The target is an RNase A-like domain-containing protein from Serratia, and the sequence used here may be just one domain of it.

Target sequence: MHGAKAKEELAARLKSTEHLVRKPNAVSSFSNINLAEASISNALKVNKEWIKLWAAGQPRHNLVIAYDTGKVIGYTLFRGSDKLVNATKVKVVLKYETYNGKSYYILTAFPEV

The binder is an antibody Fv with a heavy chain (HC) and a light chain (LC), each numbered sequentially from its first residue.

Starting design: VH: DVQLQESGPSLVKPSQTLSLTCSVTGDLDDLEYWSWIRKFPGNRLEYMGFVKLDGKTGYNPSLKSRISITRDTSKNQYYLDLNSVTTEDTATYYCANSSTEYWGQGTLVTVSA VL: DIVLTQSPATLSVTPGNSVSLSCRASQSVRFFFHWYQQKSHESPRLLIKYTKELVSGIPSRFSGSGSGTDFTLSINSVETEDFGMYFCQQDLKSLLTFGGGTKLEIK

Predicted starting complex, target first:
């Protein structure tokens, strides 16, 4: 991944949210798809019982699960900064929904510092 | 982001029907259904009920004989009807999304002879 | 119905000090427990979901703890923008219920 191109992409994402009342303080990207898939899979595995209990409750809020991989899996750009910060944690957002027998799905995932 | 706006009368006489509209704008992709909540004088909050996108409802049992929540998907509007009101129904009425994460600004309804 | 009892009803604090707000449920809600803030003339704002998960955009000085029937919202080094009402809420049951609120005010 080219660092200057990655920073430009993240900066554009931050700018696209400037108008929001609840604008994010940071945006992130995985270093590559293999790290994304592995870290997401591990987050799901280590949180398996929590996800099961959550889904059984017909929940109204998305569930955010986390896993600290202990290694750099991506990078984060904070609002007001011009520097990428290495991220070692992954967050996975699950949305509860009944569709064709499924009770939930992955809405999004991102690395976090 | 989602924006919600309540509208309707600010004064209703006892025994009449209180009718309110919730108008919704913004990103609707992640929203399944809509709720009505009210805040009484003295800051007590009461969840009144919800309507889903398919028209199914769930109501607070204390209100079940008097409440109707409906929707018009073509207008992105959700409606509260509360029949046979008394002065005890004086409150600030809010619409909110299913998780009660996003709320309208609220509208004060006074029930007075 | 699950009754949520908040204490204290009012909490006076000097900015810079830390506080804890309590909420007790009449029966276990496991982790299906959330905290809201409502400032004067504003709508309620979700702070913490599922007992301890800080909502995106909420300052890290807010934290939640507890389980089952006893829950706590903590604010480290209260700032002037934090004054207002705080409500707990459970959504384990289809009928959502709220606590009576704690007013956080300047000392």
């Amino acid at each position: 991944m080219h660092g200057a191109k990655a920073k430009e992409e993240l900066a554009a994402r931050l700018k696209s949210t400037e108008h929001l009342v609840r604008k994010p303080n940071a945006v992130s990207s995985f270093s590559n798809i293999n790290l994304a898939e592995a870290s997401i899979s591990n987050a799901l595995k280590v949180n398996k019982e929590w996800i099961k209990l959550w889904a059984a409750g017909q929940p109204r809020h998305n569930l955010v699960i986390a896993y600290d991989t202990g290694k750099v899996i991506g990078y984060t750009l904070f609002r007001g900064s011009d520097k990428l910060v290495n991220a070692t944690k992954v967050k996975v957002v699950l949305k509860y929904e009944t569709y064709n027998g499924k009770s939930y799905y992955i809405l999004t995932a991102f690395p976090e510092v | 982001d989602v924006q919600l706006q309540e509208s309707g009368p600010s004064l209703v006489k006892p025994s009449q029907t209180l009718s309110l509209t919730c108008s919704v704008t913004g990103d609707l992709d992640d929203l399944e259904y809509w709720s009505w909540i009210r805040k009484f004088p003295g800051n007590r909050l009461e969840y009144m009920g919800f309507v889903k996108l398919d028209g199914k409802t769930g109501y607070n049992p204390s209100l079940k004989s008097r409440i109707s929540i409906t929707r018009d998907t073509s207008k992105n509007q959700y409606y509260l009807d509360l029949n046979s009101v008394t002065t005890e129904d004086t409150a600030t009425y809010y619409c909110a999304n299913s998780s009660t994460e996003y709320w309208g600004q609220g509208t004060l309804v006074t029930v007075s002879a | 119905d699950i009754v949520l009892t908040q204490s204290p009803a009012t909490l006076s604090v000097t900015p810079g000090n830390s506080v804890s707000l309590s909420c007790r449920a009449s029966q276990s809600v496991r982790f299906f427990f959330h905290w809201y803030q409502q400032k004067s003339h504003e709508s309620p704002r979700l702070l913490i979901k599922y007992t301890k998960e800080l909502v995106s955009g909420i300052p890290s000085r807010f934290s939640g703890s507890g389980s089952g029937t006893d829950f706590t919202l903590s604010i480290n080094s209260v700032e002037t923008e934090d004054f207002g009402m705080y409500f707990c809420q459970q959504d384990l049951k289809s009928l959502l219920t709220f606590g009576g609120g704690t007013k956080l005010e300047i000392k």

The site on the target runs from a helical patch bearing W50, L53 and W54, through a loop containing G57, P59, R60, H61 and N62, into a strand with L63 and V64. A separate loop contributes R22. At the start, the LC covers the helical patch and strand, the HC reaches R22, and both chains meet R60 and H61.

Every structure and binding effect here is computed, not measured, and may be mistaken. Each round mutates the best design so far, called the reference, and is compared with it.

## Round 1: LC position 92

Say we engineer LC L92Q into the binder. Do we expect a gain, a loss, or no real change in binding? A predicted loss.

L92, in CDR-L3, only grazes target G57, and the glutamine variant cannot be placed reliably on the target. So faint a contact does not explain the loss. The starting design remains the reference.

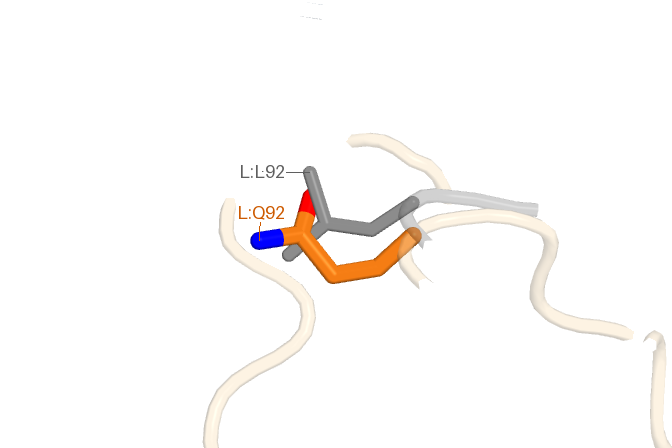
LC L92Q, with the old side chain gray and the new one orange; target residues, blue in these close-ups, are too distant to appear here. Dashes in these pictures mark polar contacts in a single prediction; the text goes by what most predictions agree on, which may be fewer bonds.

## Round 2: HC positions 33 and 35

We can only afford variants that improve binding. Does HC Y33I+S35D qualify? It doesn't; predicted binding drops sharply.

Both CDR-H1 residues lie at the fringe of target R60, and the variant has no dependable binding pose. An aspartate near an arginine sounds attractive, but position 35 usually faces inward, where a charge could be costly. We cannot separate the two mutations, and neither is kept.

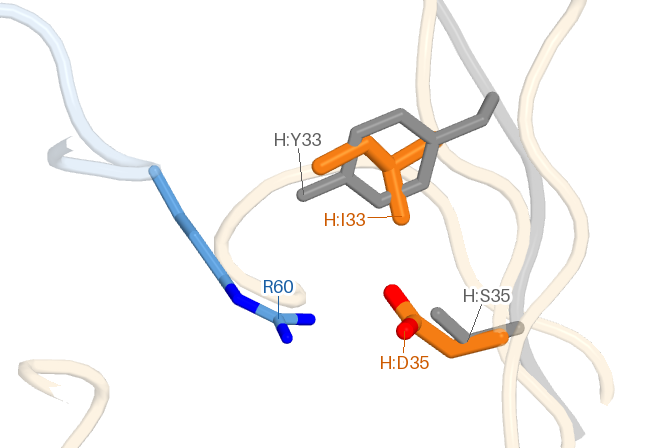
HC Y33I+S35D, overlaid on the reference pose, with target R60.

## Round 3: LC positions 31 and 53

Which way, if any, does binding move for LC F31M+E53N? In neither direction: the prediction is about the same.

In CDR-L1, methionine lies against target W50, L53 and W54, as phenylalanine did. In CDR-L2, N53 keeps the contact with V64 and adds a hydrogen bond to its backbone. Elsewhere, HC D30 gains a salt bridge to target K95, and LC Y50 gains contacts with P59 and the R60 backbone. However, hydrogen bonds from HC Y47 to R60 and from LC Y50 to W54 disappear. These changes may roughly cancel, and the reference stays.

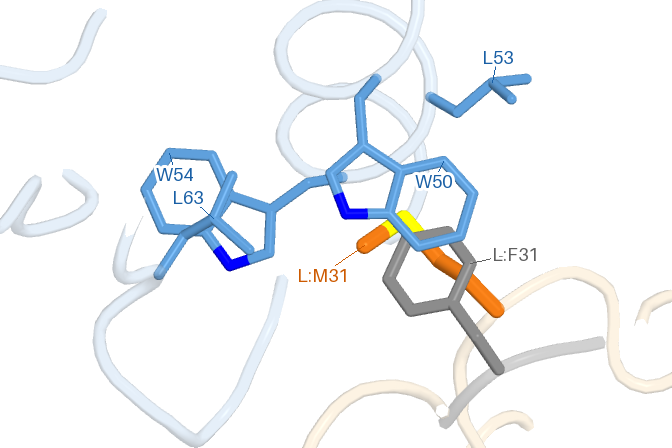
LC F31M beside target W50, L53, W54 and L63.

## Round 4: HC position 99

Does HC S99I retain, exceed, or fall short of the reference's binding? It is predicted to fall short.

S99, in CDR-H3, nestles against target R60 and H61, and its backbone hydrogen-bonds to H61. With isoleucine, the pose becomes uncertain. A larger, branched side chain probably fits poorly so close to the target loop, and we keep serine.

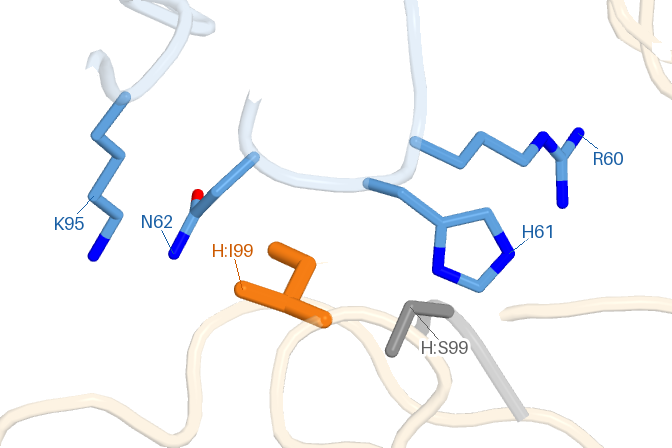
HC S99I with target R60, H61, N62 and K95.

## Round 5: HC position 30

How does HC D30Y affect the thermodynamic favourability of binding? The computed favourability goes down steeply.

D30, in CDR-H1, merely brushes target K95 and L107, and the tyrosine variant yields no trustworthy pose. Replacing a negative charge near a lysine with a bulky ring may hurt, although these slight contacts hardly account for so large a drop. D30 stays.

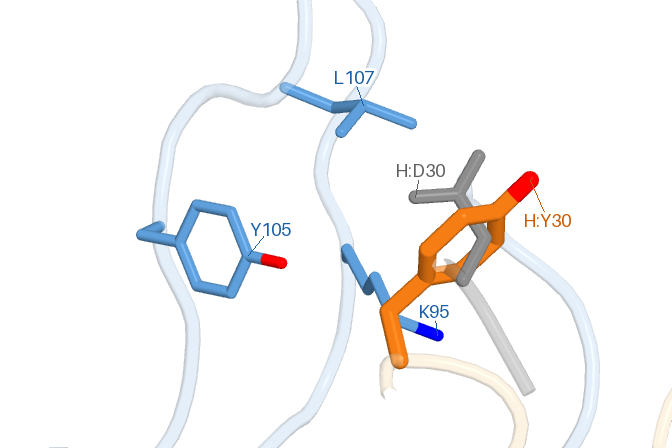
HC D30Y, overlaid on the reference pose, with target K95, Y105 and L107.

## Round 6: HC position 99

Suppose we build in HC S99R. Gain, loss, or no real change? A large loss is predicted.

The close fit of serine against target R60 and H61 gives way to an unresolved pose. Arginine is much longer and brings a positive charge toward R60, so crowding and repulsion are both plausible. The reference is unchanged.

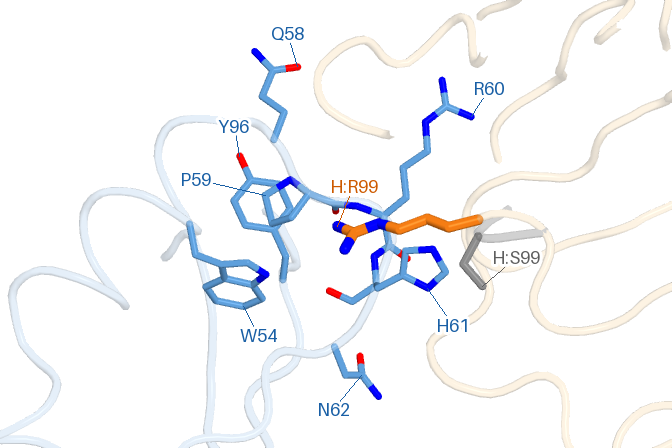
HC S99R with the target loop from Q58 to N62, plus W54 and Y96.

## Round 7: HC position 99

If our budget covers only improvements, does HC S99T make the cut? It doesn't; modelled binding goes down.

Threonine retains the hydroxyl and adds just a methyl group, yet no reliable arrangement replaces serine's contacts with target R60 and H61. A hydroxyl alone seems insufficient, which points to size or branching as the problem. Serine stays.

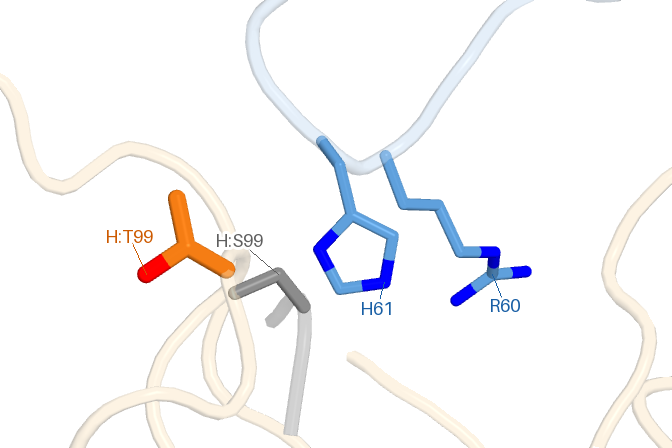
HC S99T beside target R60 and H61.

## Round 8: LC position 31

For LC F31I, what is the direction of any change? Upward: predicted binding improves.

Isoleucine rests on the same target residues as phenylalanine, W50, L53 and W54, and LC K52 now also leans on W50. This hydrophobic patch apparently needs no aromatic partner, and a more compact side chain may let the neighbouring loop settle closer. LC F31I enters the reference.

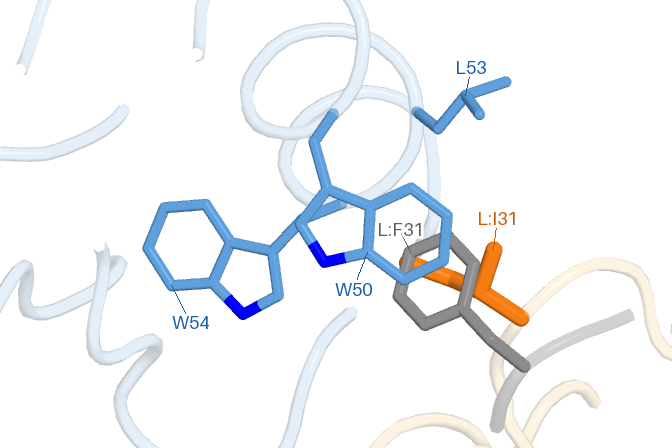
LC F31I against target W50, L53 and W54.

## Round 9: HC positions 33 and 101

Does HC Y33R+E101D match, exceed, or fall short of the reference? It exceeds it in predicted binding.

In the current reference, Y33 touches and hydrogen-bonds to target R60. R33 keeps the contact but loses the bond and puts like charges close together, which is ordinarily unfavourable. In CDR-H3, the shorter D101 preserves the salt bridge to target R22 and adds a backbone hydrogen bond to it. LC D91 also comes to rest against R60, perhaps easing the local positive charge. Neither mutation is tested alone, so the credit belongs to the pair, and both are carried forward.

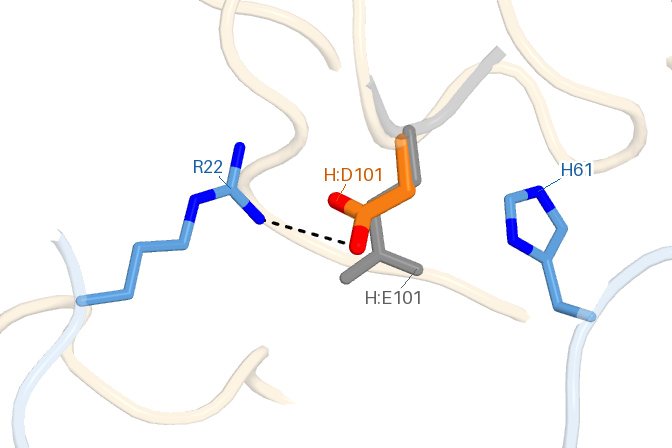
HC E101D with target R22 and H61.

## Round 10: LC position 32

What happens to the favourability of binding with LC F32L? It is predicted to fall a long way.

F32, in CDR-L1, spans target W54, G57 and P59, whereas leucine reaches only G57. A broad, flat ring suits tryptophan and proline surfaces, and losing that coverage probably outweighs a new contact between HC D1 and target R22. We keep F32.

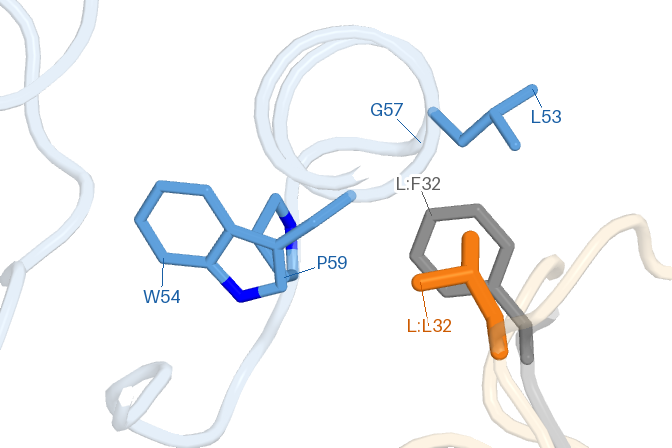
LC F32L with target L53, W54, G57 and P59.

## Round 11: LC position 53

Say we introduce LC E53F. Does binding gain, lose, or hold steady? It loses heavily in the prediction.

E53 now both touches target V64 and hydrogen-bonds to its backbone. Phenylalanine cannot make that side-chain bond and lies against W50 and L63 instead. The salt bridge from HC D101 to R22 and the hydrogen bond from LC Y50 to W54 also vanish. The new hydrophobic contact seems a poor exchange for these polar ones, so E53 stays.

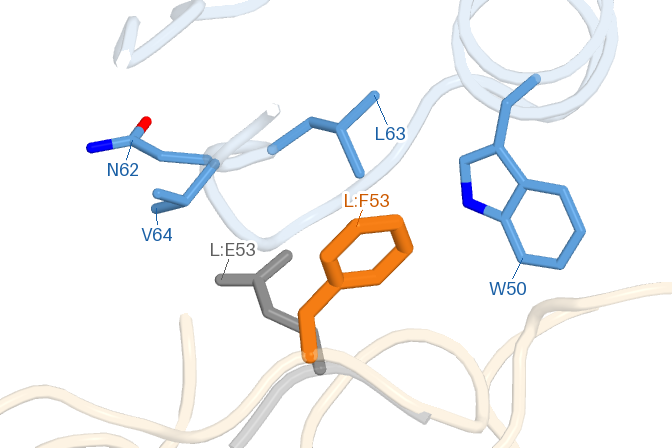
LC E53F among target W50, N62, L63 and V64.

## Round 12: LC positions 53 and 96

We are paying only for better binders. Does LC E53Q+L96V qualify? No; binding is expected to weaken.

Glutamine preserves both the contact with target V64 and the bond to its backbone. In CDR-L3, the shorter V96 scarcely reaches R60, which leucine pressed against, and LC Y50 loses touch with P59. Looser packing could be responsible, as could the missing charge at 53; the pair cannot tell us which. Neither is adopted.

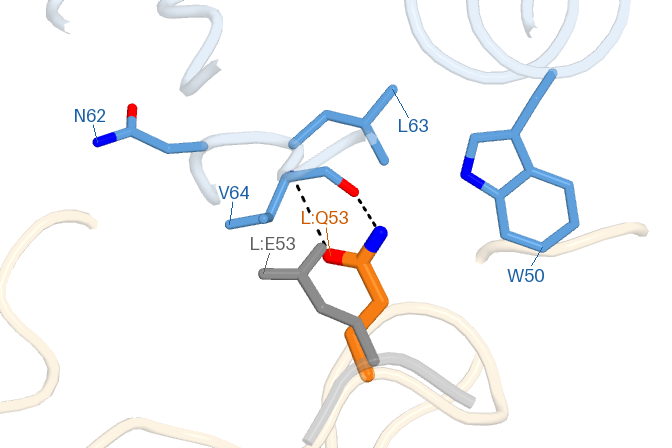
LC E53Q with target W50, N62, L63 and V64.

## Round 13: LC position 91

In which direction, if either, does LC D91F shift binding? Downward: predicted binding deteriorates markedly.

D91, in CDR-L3, sits against target R60 and hydrogen-bonds to it through the binder's backbone. The phenylalanine variant finds no convincing pose. It adds bulk and removes a negative charge near an arginine that already has HC R33 close by, and either could be harmful. D91 is retained.

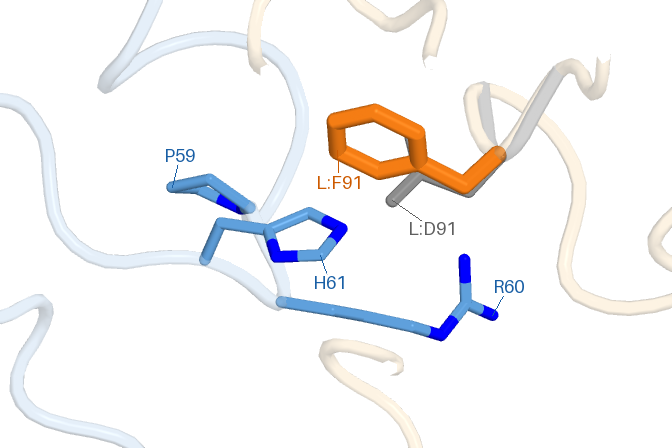
LC D91F, overlaid on the reference pose, with target P59, R60 and H61.

## Round 14: LC position 31

Does LC I31P keep, surpass, or fall short of the reference's binding? By prediction, it falls far short.

Isoleucine covers target W50, L53 and W54, while proline leaves the pose in doubt. Phenylalanine, methionine and isoleucine have all reached this patch. Proline offers less reach, lacks a backbone NH and may distort CDR-L1. I31 remains.

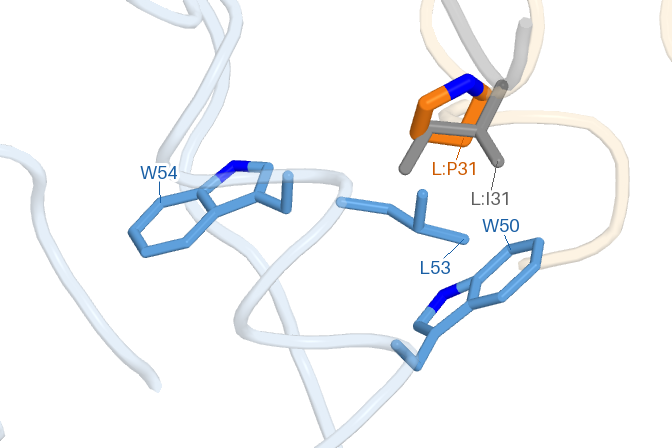
LC I31P, overlaid on the reference pose, with target W50, L53 and W54.

## Round 15: HC position 98

How is the favourability of binding affected by HC S98L? The modelled favourability goes up.

S98, in CDR-H3, only skims target R60, whereas L98 hydrogen-bonds to H61 through its own backbone. HC S99 now bonds to the R60 backbone, and the backbone of HC T100 bonds to R22. The gain comes despite losing the salt bridge from HC D101 to R22 and the contact of LC L96 with R60. The leucine side chain itself does not pack against the target, so it probably acts by repositioning the loop. HC S98L joins the reference.

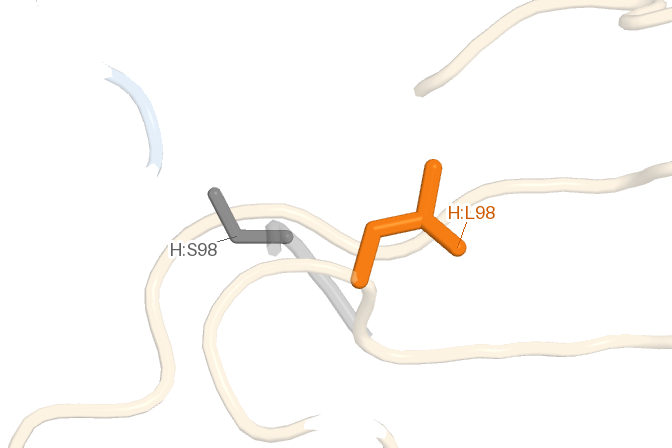
HC S98L, with the earlier binder overlaid on the variant's pose and no target residue near enough to draw.

## Round 16: HC position 99

Suppose we now make HC S99V. Gain, loss, or no real change? The prediction is a loss.

Valine touches target R60 and makes a backbone hydrogen bond to H61, but it gives up serine's bond to the R60 backbone. LC T51 gains contact with W50, while LC Y50 loses its bond to W54. Like isoleucine, arginine and threonine, valine is larger than serine, which suggests that this position needs a small side chain. S99 stays.

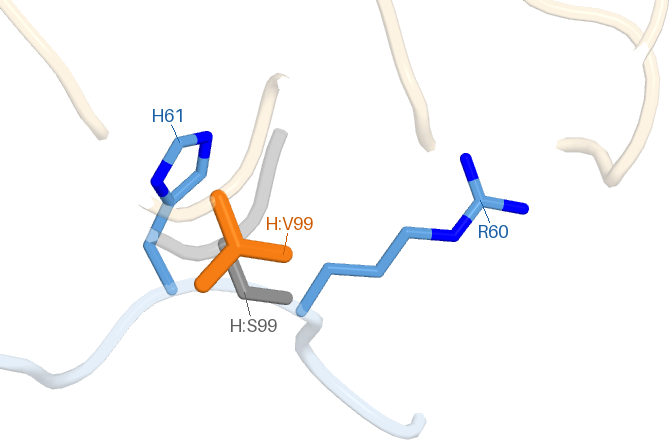
HC S99V beside target R60 and H61.

## What this target wants

The best design overall is the one from round 15, carrying LC F31I and HC Y33R+S98L+E101D. Its predicted binding is far better than that of the start, and its interface is modelled with confidence.

Final design: VH: DVQLQESGPSLVKPSQTLSLTCSVTGDLDDLERWSWIRKFPGNRLEYMGFVKLDGKTGYNPSLKSRISITRDTSKNQYYLDLNSVTTEDTATYYCANLSTDYWGQGTLVTVSA VL: DIVLTQSPATLSVTPGNSVSLSCRASQSVRIFFHWYQQKSHESPRLLIKYTKELVSGIPSRFSGSGSGTDFTLSINSVETEDFGMYFCQQDLKSLLTFGGGTKLEIK

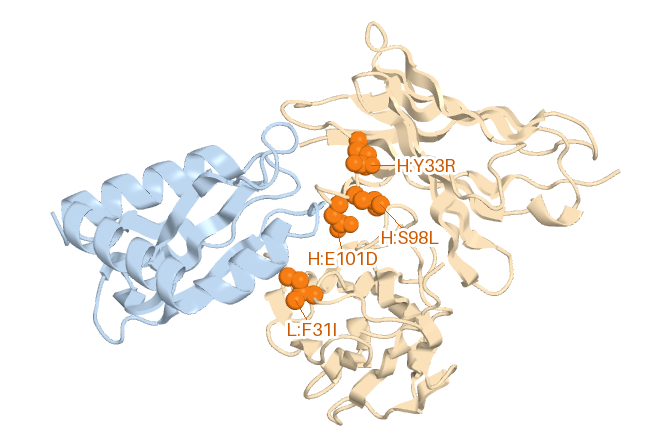
The whole final complex, with the target pale blue, the binder pale orange and the side chains that differ from the start as orange spheres.

Over the target's helical patch and P59, the predictions favour a compact hydrophobic isoleucine at LC 31 and an aromatic ring at LC 32. Beside target V64, they favour a polar side chain at LC 53 that can bond to the backbone. LC H34, K49 and Y50 also hold target H61 in the model, though none is mutated here.

Along target R60, H61 and R22, the predictions favour a CDR-H3 that offers backbone hydrogen bonds, with leucine at HC 98 and a small serine at HC 99. They also favour aspartate at LC 91 beside R60, while HC R33 and D101 are supported only as a pair.

The changes to avoid, by these predictions, are enlarging HC 99, putting proline at LC 31, trading the LC 32 ring for leucine, and placing aromatic rings at LC 53, LC 91 or HC 30. Even residues that scarcely touch the target, such as LC L92 and HC D30, are not free to change.